# Side-chain substitutions in a minibinder against a DUF4325 protein

The starting design was a 68-residue, three-helix minibinder, modelled mainly against the C-terminal helix of a DUF4325 domain-containing protein from Methanimicrococcus sp. Hf6. All structures and binding changes described here were computed, not measured in the laboratory.

Target sequence: MIIKATNHFKTGYSVEDSDILSNLIDSALANGEEKIIIDFTGIVDYCPAFFRFALTHRLEDMTREKYDERFRLIGLSELGKGAYKLTYDNMVSHYSLSPKARRELEKKLEELVQEYLY

Starting binder sequence: MTEKEKKIREKLEKWLDGLNYNELKYIYELASNGEPVPEVDSIEELKDKALDEALKYAIDKKAEEEKQ

Predicted starting complex, target first:
């Protein structure tokens, strides 16, 4: 499925426009779309928060691999690419599992299993 | 299901309820000894599958202890 940005909103900047894109994505997902291409050709104004509110917040609830399979952005200017990369990288860093976080999960599982054993 | 099994299931479920998708995926893989996570339609479905694997892991561990 392809979402042509200029058919629906004017900027990659405003909260209002981020809500429009978020709703379009939600509708596509609800219809069972497995791949969503968003074409930003003709959009010139960008900020990182636009991408966070419309798209990259979804990294809270899916793996990076699944996110990358599902969403593709085309037609971004260099400014748009930079704004997107900033929020994408920040979200991946925040929600990826560090070695410490993995060790804490392992410890908790073993703790609960030990309580069951004894 | 025994009373001890019900108690560990409740504790596992309470713990897993607080985890995000990436954490649940890791627990599933850990408890299933590296099996790939199946495709799921929701975090709730992933939680249910991770819970089933974690419970099986605990039961298998108890069976191993009882052999000794």
């Amino acid at each position: 499925m392809i979402i042509k940005a200029t058919n629906h909103f004017k900027t990659g900047y405003s909260v209002e426009d981020s809500d429009i894109l978020s709703n379009l994505i939600d509708s596509a997902l609800a219809n069972g779309e497995e791949k969503i291409i968003i074409d930003f050709t003709g959009i010139v104004d960008y900020c990182p928060a636009f991408f966070r509110f419309a798209l990259t917040h979804r990294l809270e609830d899916m793996t990076r691999e699944k996110y990358d399979e599902r969403f593709r952005l085309i037609g971004l200017s260099e400014l748009g690419k930079g704004a997107y990369k900033l929020t994408y990288d920040n979200m991946v860093s925040h929600y990826s599992l560090s070695p410490k976080a993995r060790r804490e999960l392992e410890k908790k599982l073993e703790e609960l299993v030990q309580e069951y054993l004894y | 299901m025994t009373e001890k099994e019900k108690k560990i299931r409740e504790k596992l479920e309470k713990w897993l309820d607080g985890l995000n998708y990436n954490e649940l995926k890791y627990i599933y893989e850990l408890a299933s000894n590296g099996e790939p996570v199946p495709e799921v339609d929701s975090i709730e479905e992933l939680k249910d599958k991770a819970l089933d694997e974690a419970l099986k892991y605990a039961i298998d561990k108890k069976a191993e202890e009882e052999k000794q």

From binder helix 1, Ile8, Leu12 and Trp15 gathered around the target's Leu112. From helix 2, Tyr26 lay against the target's Leu97, Arg102 and Leu105 and hydrogen-bonded to Glu106. Helix 3 covered the target's Val113, Tyr116 and Leu117.

Each variant was compared with the template, the best design up to that point. All substitutions were in the binder. Residues numbered above 68 belong to the target, and lower numbers belong to the binder unless stated otherwise.

## Glu29→Asn

Glu29→Asn, in helix 2, was predicted to impair binding. The glutamate had no stable partner, and the shorter, neutral asparagine only grazed the target's His94. Meanwhile, Tyr21 lost its packing against target residues Asp61, Met62 and Thr63, a loss for which the new contact may have been too weak to compensate. The starting design remained the template.

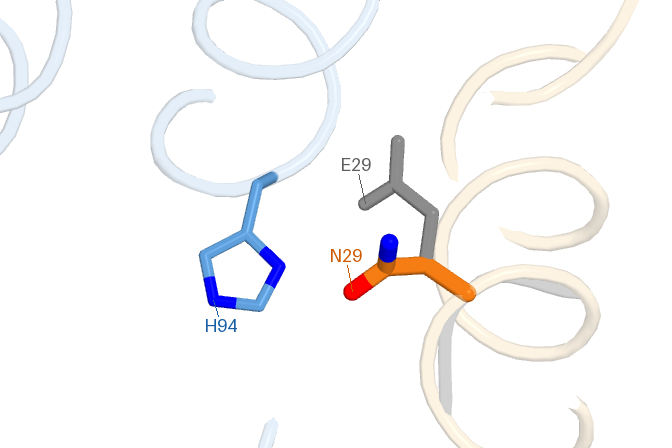
Glu29→Asn near His94, with the old binder superimposed on the new pose, the old side chain in gray, the new in orange and the target residue in blue. Each close-up shows one of several predicted models, with close polar atoms joined by dashes; some don't hold up in repeat predictions, and the text doesn't count them.

## Ala58→Leu

Ala58→Leu, in helix 3, left predicted affinity essentially unchanged. Alanine touched only the target's Tyr116, whereas leucine also reached Leu112 and Val113. However, Tyr57 lost its hydrogen bond to Glu110, which may have offset the added hydrophobic contact. The substitution was not kept.

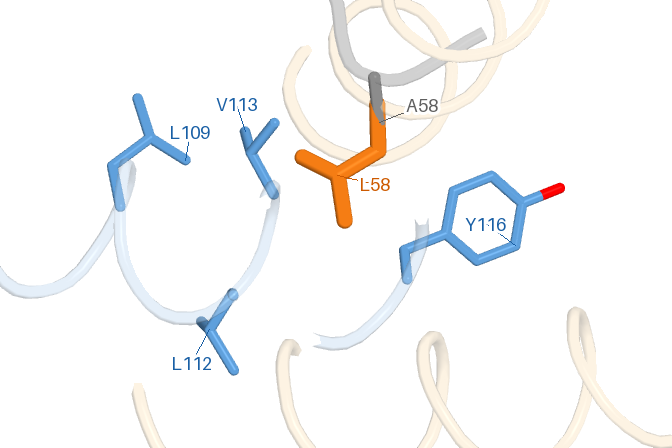
Ala58→Leu with target residues Leu109, Leu112, Val113 and Tyr116.

## Asn22→His + Glu29→Asn + Gly34→Phe

Together, Asn22→His + Glu29→Asn + Gly34→Phe were predicted to stabilize the complex. In the loop after helix 2, where glycine had made no lasting contact, Phe34 lay against the target's Arg52, Met91 and His94, all plausible partners for an aromatic ring. Asn29 now hydrogen-bonded to Asn90 and His94, and Tyr26 also reached His94.

His22 gave up the asparagine's hydrogen bond to the Tyr95 backbone and only brushed Ser93, Ser96 and Leu97, while Tyr21 again lost its contacts. The new cluster around His94 probably outweighed these losses, although no single substitution could be credited. This variant became the template.

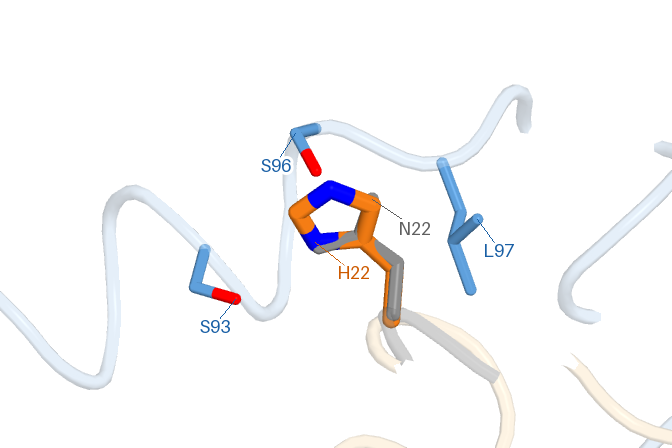
Asn22→His near target residues Ser93, Ser96 and Leu97, with the old binder superimposed on the new pose.

## Trp15→Leu

With Trp15→Leu in helix 1, predicted affinity fell sharply. The broad indole ring had spanned the target's Leu105, Lys108, Leu109 and Leu112, but leucine reached only Lys108 and Leu112. Hydrophobic character alone was apparently insufficient without the size to bridge neighbouring turns of the target helix. Trp15 was retained.

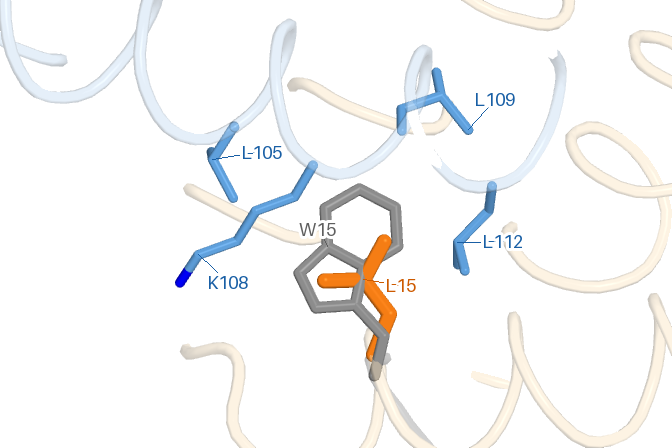
Trp15→Leu with target residues Leu105, Lys108, Leu109 and Leu112.

## Lys61→Phe

Lys61→Phe, in helix 3, made no appreciable difference to predicted binding. Lysine already rested on the target's Val113, and phenylalanine kept that contact while adding Leu117. The hydrocarbon portion of lysine may have supplied most of the useful packing here. The template was unchanged.

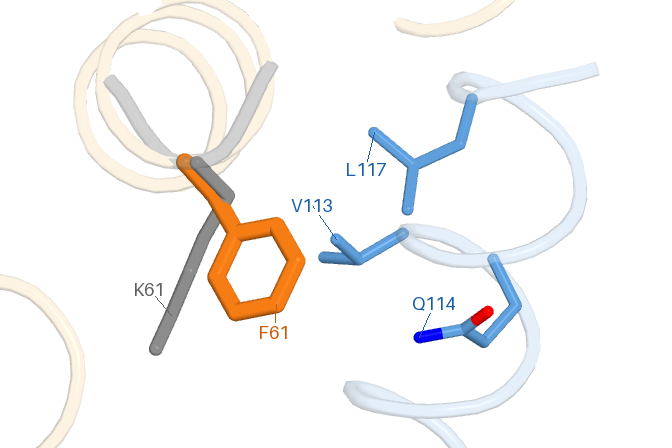
Lys61→Phe with target residues Val113, Gln114 and Leu117.

## Asn29→Leu

Asn29→Leu was predicted to destabilize the complex. Leucine resembles asparagine in size but lacks its amide, so the hydrogen bonds to the target's Asn90 and His94 disappeared, and no lasting contact replaced them. Phe34 also parted from the target's Arg52 and Met91, suggesting that the polar bonds helped seat the neighbouring loop. Asn29 stayed.

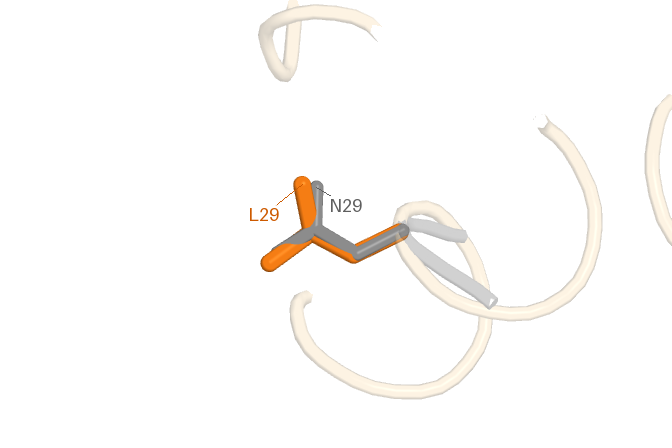
Asn29→Leu, with the old binder superimposed on the new pose and no target residue near enough to draw.

## Tyr26→Asp

Tyr26→Asp, in helix 2, was predicted to impair binding severely. Tyrosine had contacted the target's His94, Leu97, Arg102 and Leu105 while hydrogen-bonding to Glu106. The variant could not be placed reliably on the target, so its contacts were unknown. Loss of the ring was a likely cause, perhaps compounded by a negative charge near Glu106. Tyr26 was retained.

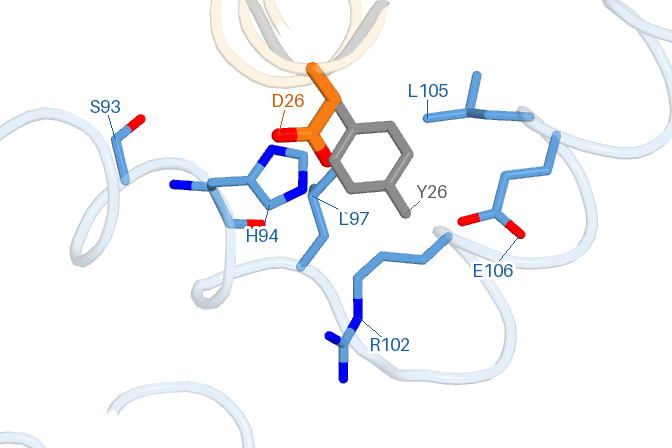
Tyr26→Asp overlaid on the earlier design's pose, with target residues including His94, Leu97, Arg102, Leu105 and Glu106.

## Glu23→Lys + Ala58→Glu + Lys61→Val

With Glu23→Lys + Ala58→Glu + Lys61→Val, predicted affinity fell steeply. In the template, Glu23 touched the target's Leu97 and Leu105, Ala58 touched Tyr116, and Lys61 touched Val113. No dependable arrangement emerged for the variant. Placing a carboxylate against the hydrophobic surface facing position 58 could have been costly, but the charge reversal at 23 and the shorter, β-branched residue at 61 might also have contributed. None was kept.

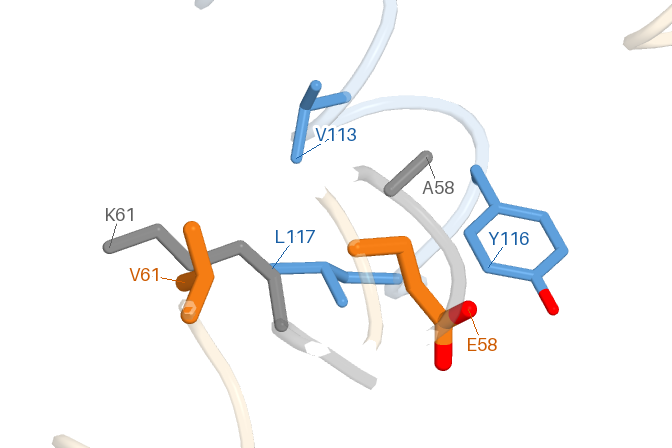
Ala58→Glu + Lys61→Val overlaid on the earlier design's pose, with target residues Val113, Tyr116 and Leu117.

## Ala58→Leu alongside His22, Asn29 and Phe34

On the template carrying His22, Asn29 and Phe34, Ala58→Leu was predicted to improve binding. Leucine again extended the contact from the target's Tyr116 to Leu112 and Val113, a nonpolar patch suited to an aliphatic side chain. Lys11 shifted its packing from Leu112 to Glu115, and Leu30 lost touch with Glu106.

This time no hydrogen bond was lost, which may explain why a previously neutral substitution now helped. The value of a side chain can thus depend on the rest of the binder. Leu58 joined the template.

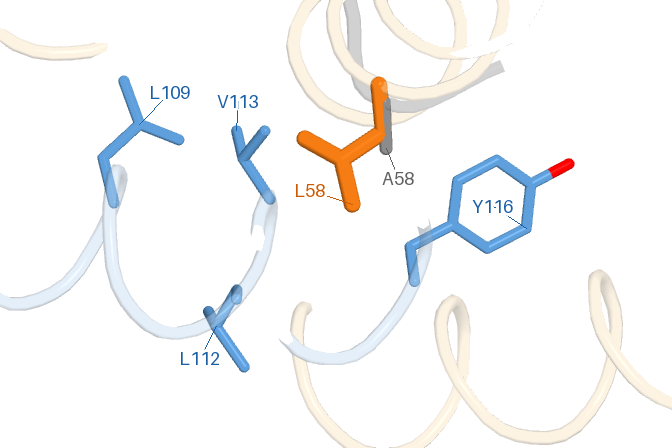
Ala58→Leu beside target residues Leu109, Leu112, Val113 and Tyr116.

## Ile8→Val

Ile8→Val, in helix 1, left the predicted stability of the complex about the same. Although a carbon smaller, valine preserved contact with the target's Leu112 and Tyr116 and also met Glu115. Elsewhere, Lys11 regained Leu112, while Lys4 and Ile59 lost packing against Tyr116, and Ile27 against Leu105. These shifts apparently balanced, and Ile8 stayed.

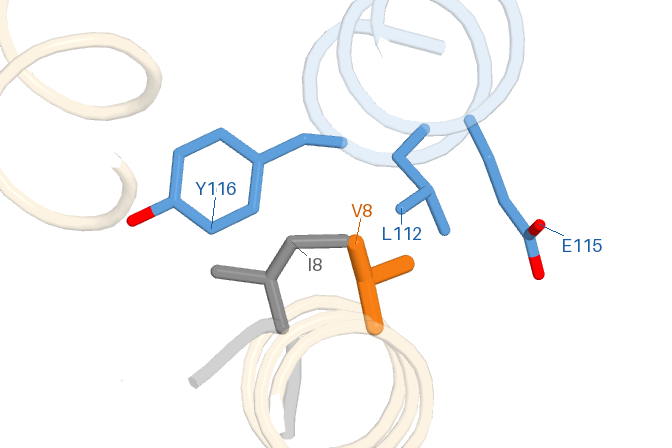
Ile8→Val with target residues Leu112, Glu115 and Tyr116.

## Ile8→Met + Phe34→Gly + Leu58→Ile

Ile8→Met + Phe34→Gly + Leu58→Ile was predicted to destabilize the complex greatly. Met8 kept the isoleucine's partners, and Ile58 exchanged the target's Leu112 for Leu109. Gly34, lacking a side chain, lost Met91 and His94 and scarcely reached the target's Arg52. The Asn29 hydrogen bonds vanished as well. Disruption around His94 was the most plausible cause, although the glycine was not tested alone. The template stood.

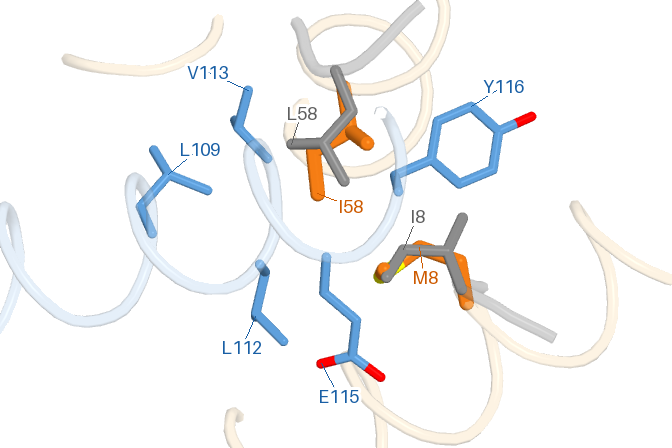
Leu58→Ile + Ile8→Met with target residues Leu109, Leu112, Val113, Glu115 and Tyr116.

## Tyr26→Ser

Tyr26→Ser produced a large fall in predicted affinity. The variant had no trustworthy placement to compare with the tyrosine's broad packing and its hydrogen bond to the target's Glu106. Serine retains a hydroxyl and is uncharged, yet it fared like aspartate, which pointed to the missing bulk and reach of the ring as the shared problem. Tyr26 remained.

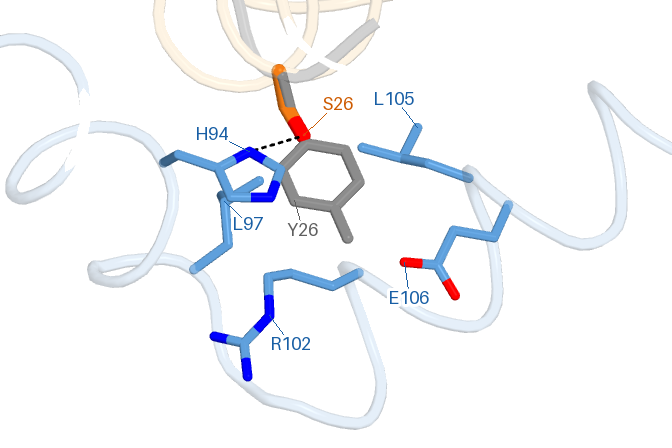
Tyr26→Ser with target residues His94, Leu97, Arg102, Leu105 and Glu106.

## Leu30→Ile

With Leu30→Ile in helix 2, predicted affinity rose. Both isomers rested against the target's His94, and the only added contact lay elsewhere, between Glu23 and Leu97. The different branching may have adjusted the fit of helix 2, but the contacts did not clearly explain the gain. Ile30 was carried forward.

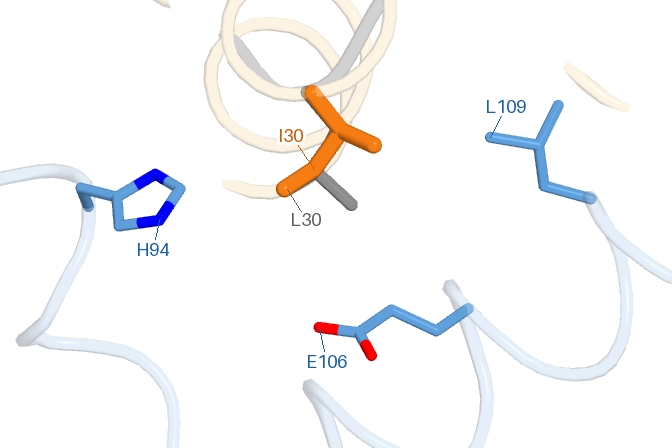
Leu30→Ile with target residues His94, Glu106 and Leu109.

## Ile8→Val + Arg9→Lys + Asn33→Asp

Ile8→Val + Arg9→Lys + Asn33→Asp had little net effect on predicted binding. Val8 kept the target's Tyr116 and traded Leu112 for Glu115. Position 9 had no stable partner with either side chain, and loop position 33 only skimmed the target's Arg52, even as a negatively charged aspartate. Lys4 lost its hold on Tyr116, and Glu23 on Leu97, at no evident overall cost. The substitutions were not adopted.

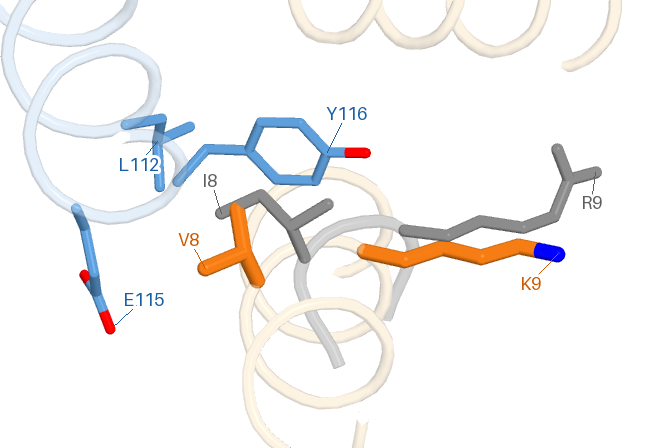
Ile8→Val + Arg9→Lys with target residues Leu112, Glu115 and Tyr116.

## Ile8→Val alongside Ile30

When Ile8→Val was made alone on the template carrying Ile30, predicted affinity held roughly steady. Valine added the target's Glu115 to its neighbours Leu112 and Tyr116. Lys4 moved from Tyr116 to Glu115 and Tyr118, and Lys11 gained contact with Leu112 as Leu58 lost it. This end of the interface seemed able to rearrange around a slightly smaller residue. The template kept Ile8.

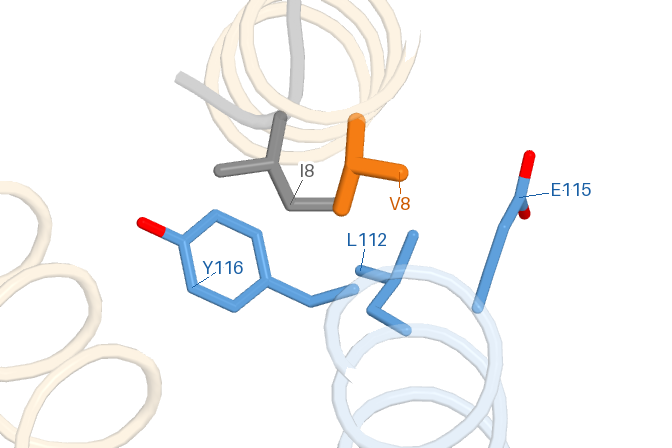
Ile8→Val beside target residues Leu112, Glu115 and Tyr116.

## Ile27→Leu + Phe34→Gln + Leu58→Val

The combination Ile27→Leu + Phe34→Gln + Leu58→Val was predicted to impair binding greatly. Position 27 switched from the target's Leu105 to Leu109, and the shorter Val58 no longer reached Leu112. The flexible, polar Gln34 maintained none of the phenylalanine's contacts. Hydrogen bonds from Asn29 to Asn90 and His94, and from His22 to Ser93, were also lost.

Removal of Phe34 had again coincided with loss of the Asn29 bonds, suggesting that these residues supported each other, though the other substitutions may have shared responsibility. The variant was set aside.

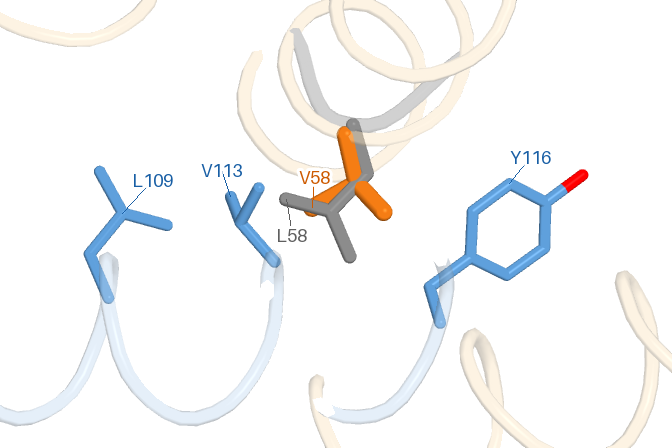
Leu58→Val near target residues Leu109, Val113 and Tyr116, with the old binder superimposed on the new pose.

## Glu5→Gly + Lys11→Arg + Leu58→Ile

Glu5→Gly + Lys11→Arg + Leu58→Ile left predicted binding much as it was. Gly5 gave up the glutamate's hydrogen bond and most of its contact with the target's Tyr116. Arg11 preserved the salt bridge to Glu115 and touched Leu112, but approached the like-charged Lys108. Ile58 kept the leucine's partners and added Leu109. Gains and losses may have cancelled, and the result suggested that Ile58 was not the main fault in the earlier variant that paired it with Gly34. The template was retained.

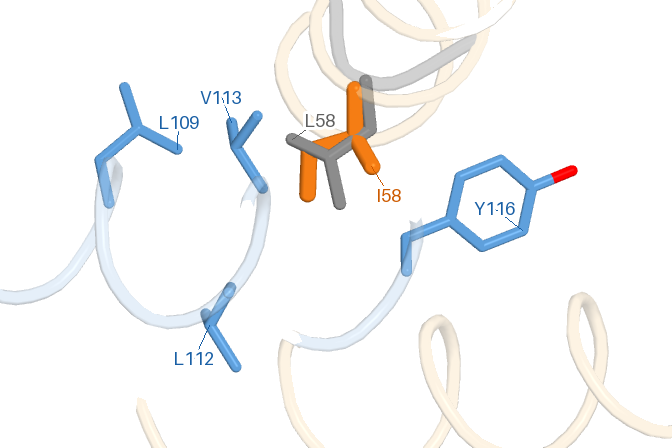
Leu58→Ile with target residues Leu109, Leu112, Val113 and Tyr116.

## The resulting design

The best design carried Asn22→His + Glu29→Asn + Leu30→Ile + Gly34→Phe + Ala58→Leu. Its predicted binding was far better than that of the starting design, and its interface was modelled with confidence.

Final binder sequence: MTEKEKKIREKLEKWLDGLNYHELKYIYNIASNFEPVPEVDSIEELKDKALDEALKYLIDKKAEEEKQ

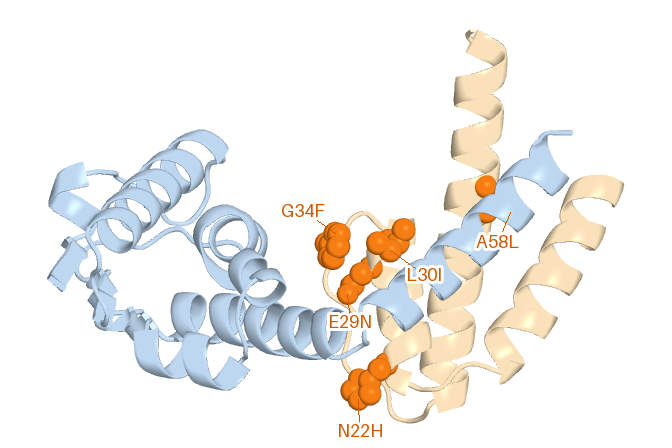
The final complex, with the target in pale blue, the binder in pale orange and the side chains that differ from the start as orange spheres.

## What this target wants from a binder

The predictions favored large aromatic residues at binder positions 15 and 26: tryptophan across the target's Leu105, Leu109 and Leu112, and tyrosine reaching from His94 to Glu106. Around the target's His94, they favored a hydrogen-bonding asparagine at 29 together with phenylalanine at 34, and isoleucine over leucine at 30. His22 accompanied this group, but its own contribution was never isolated.

With His22, Asn29 and Phe34 present, leucine was preferred to alanine at 58, facing the target's Leu112, Val113 and Tyr116. Positions 8 and 61 were more permissive, accepting valine and phenylalanine respectively without predicted gain.

The predictions argued against shrinking Trp15 or Tyr26 and against replacing the amide at 29 with a nonpolar side chain. Less certainly, because the evidence came from combined substitutions, they also argued against removing the ring at 34 or placing a charge at 58.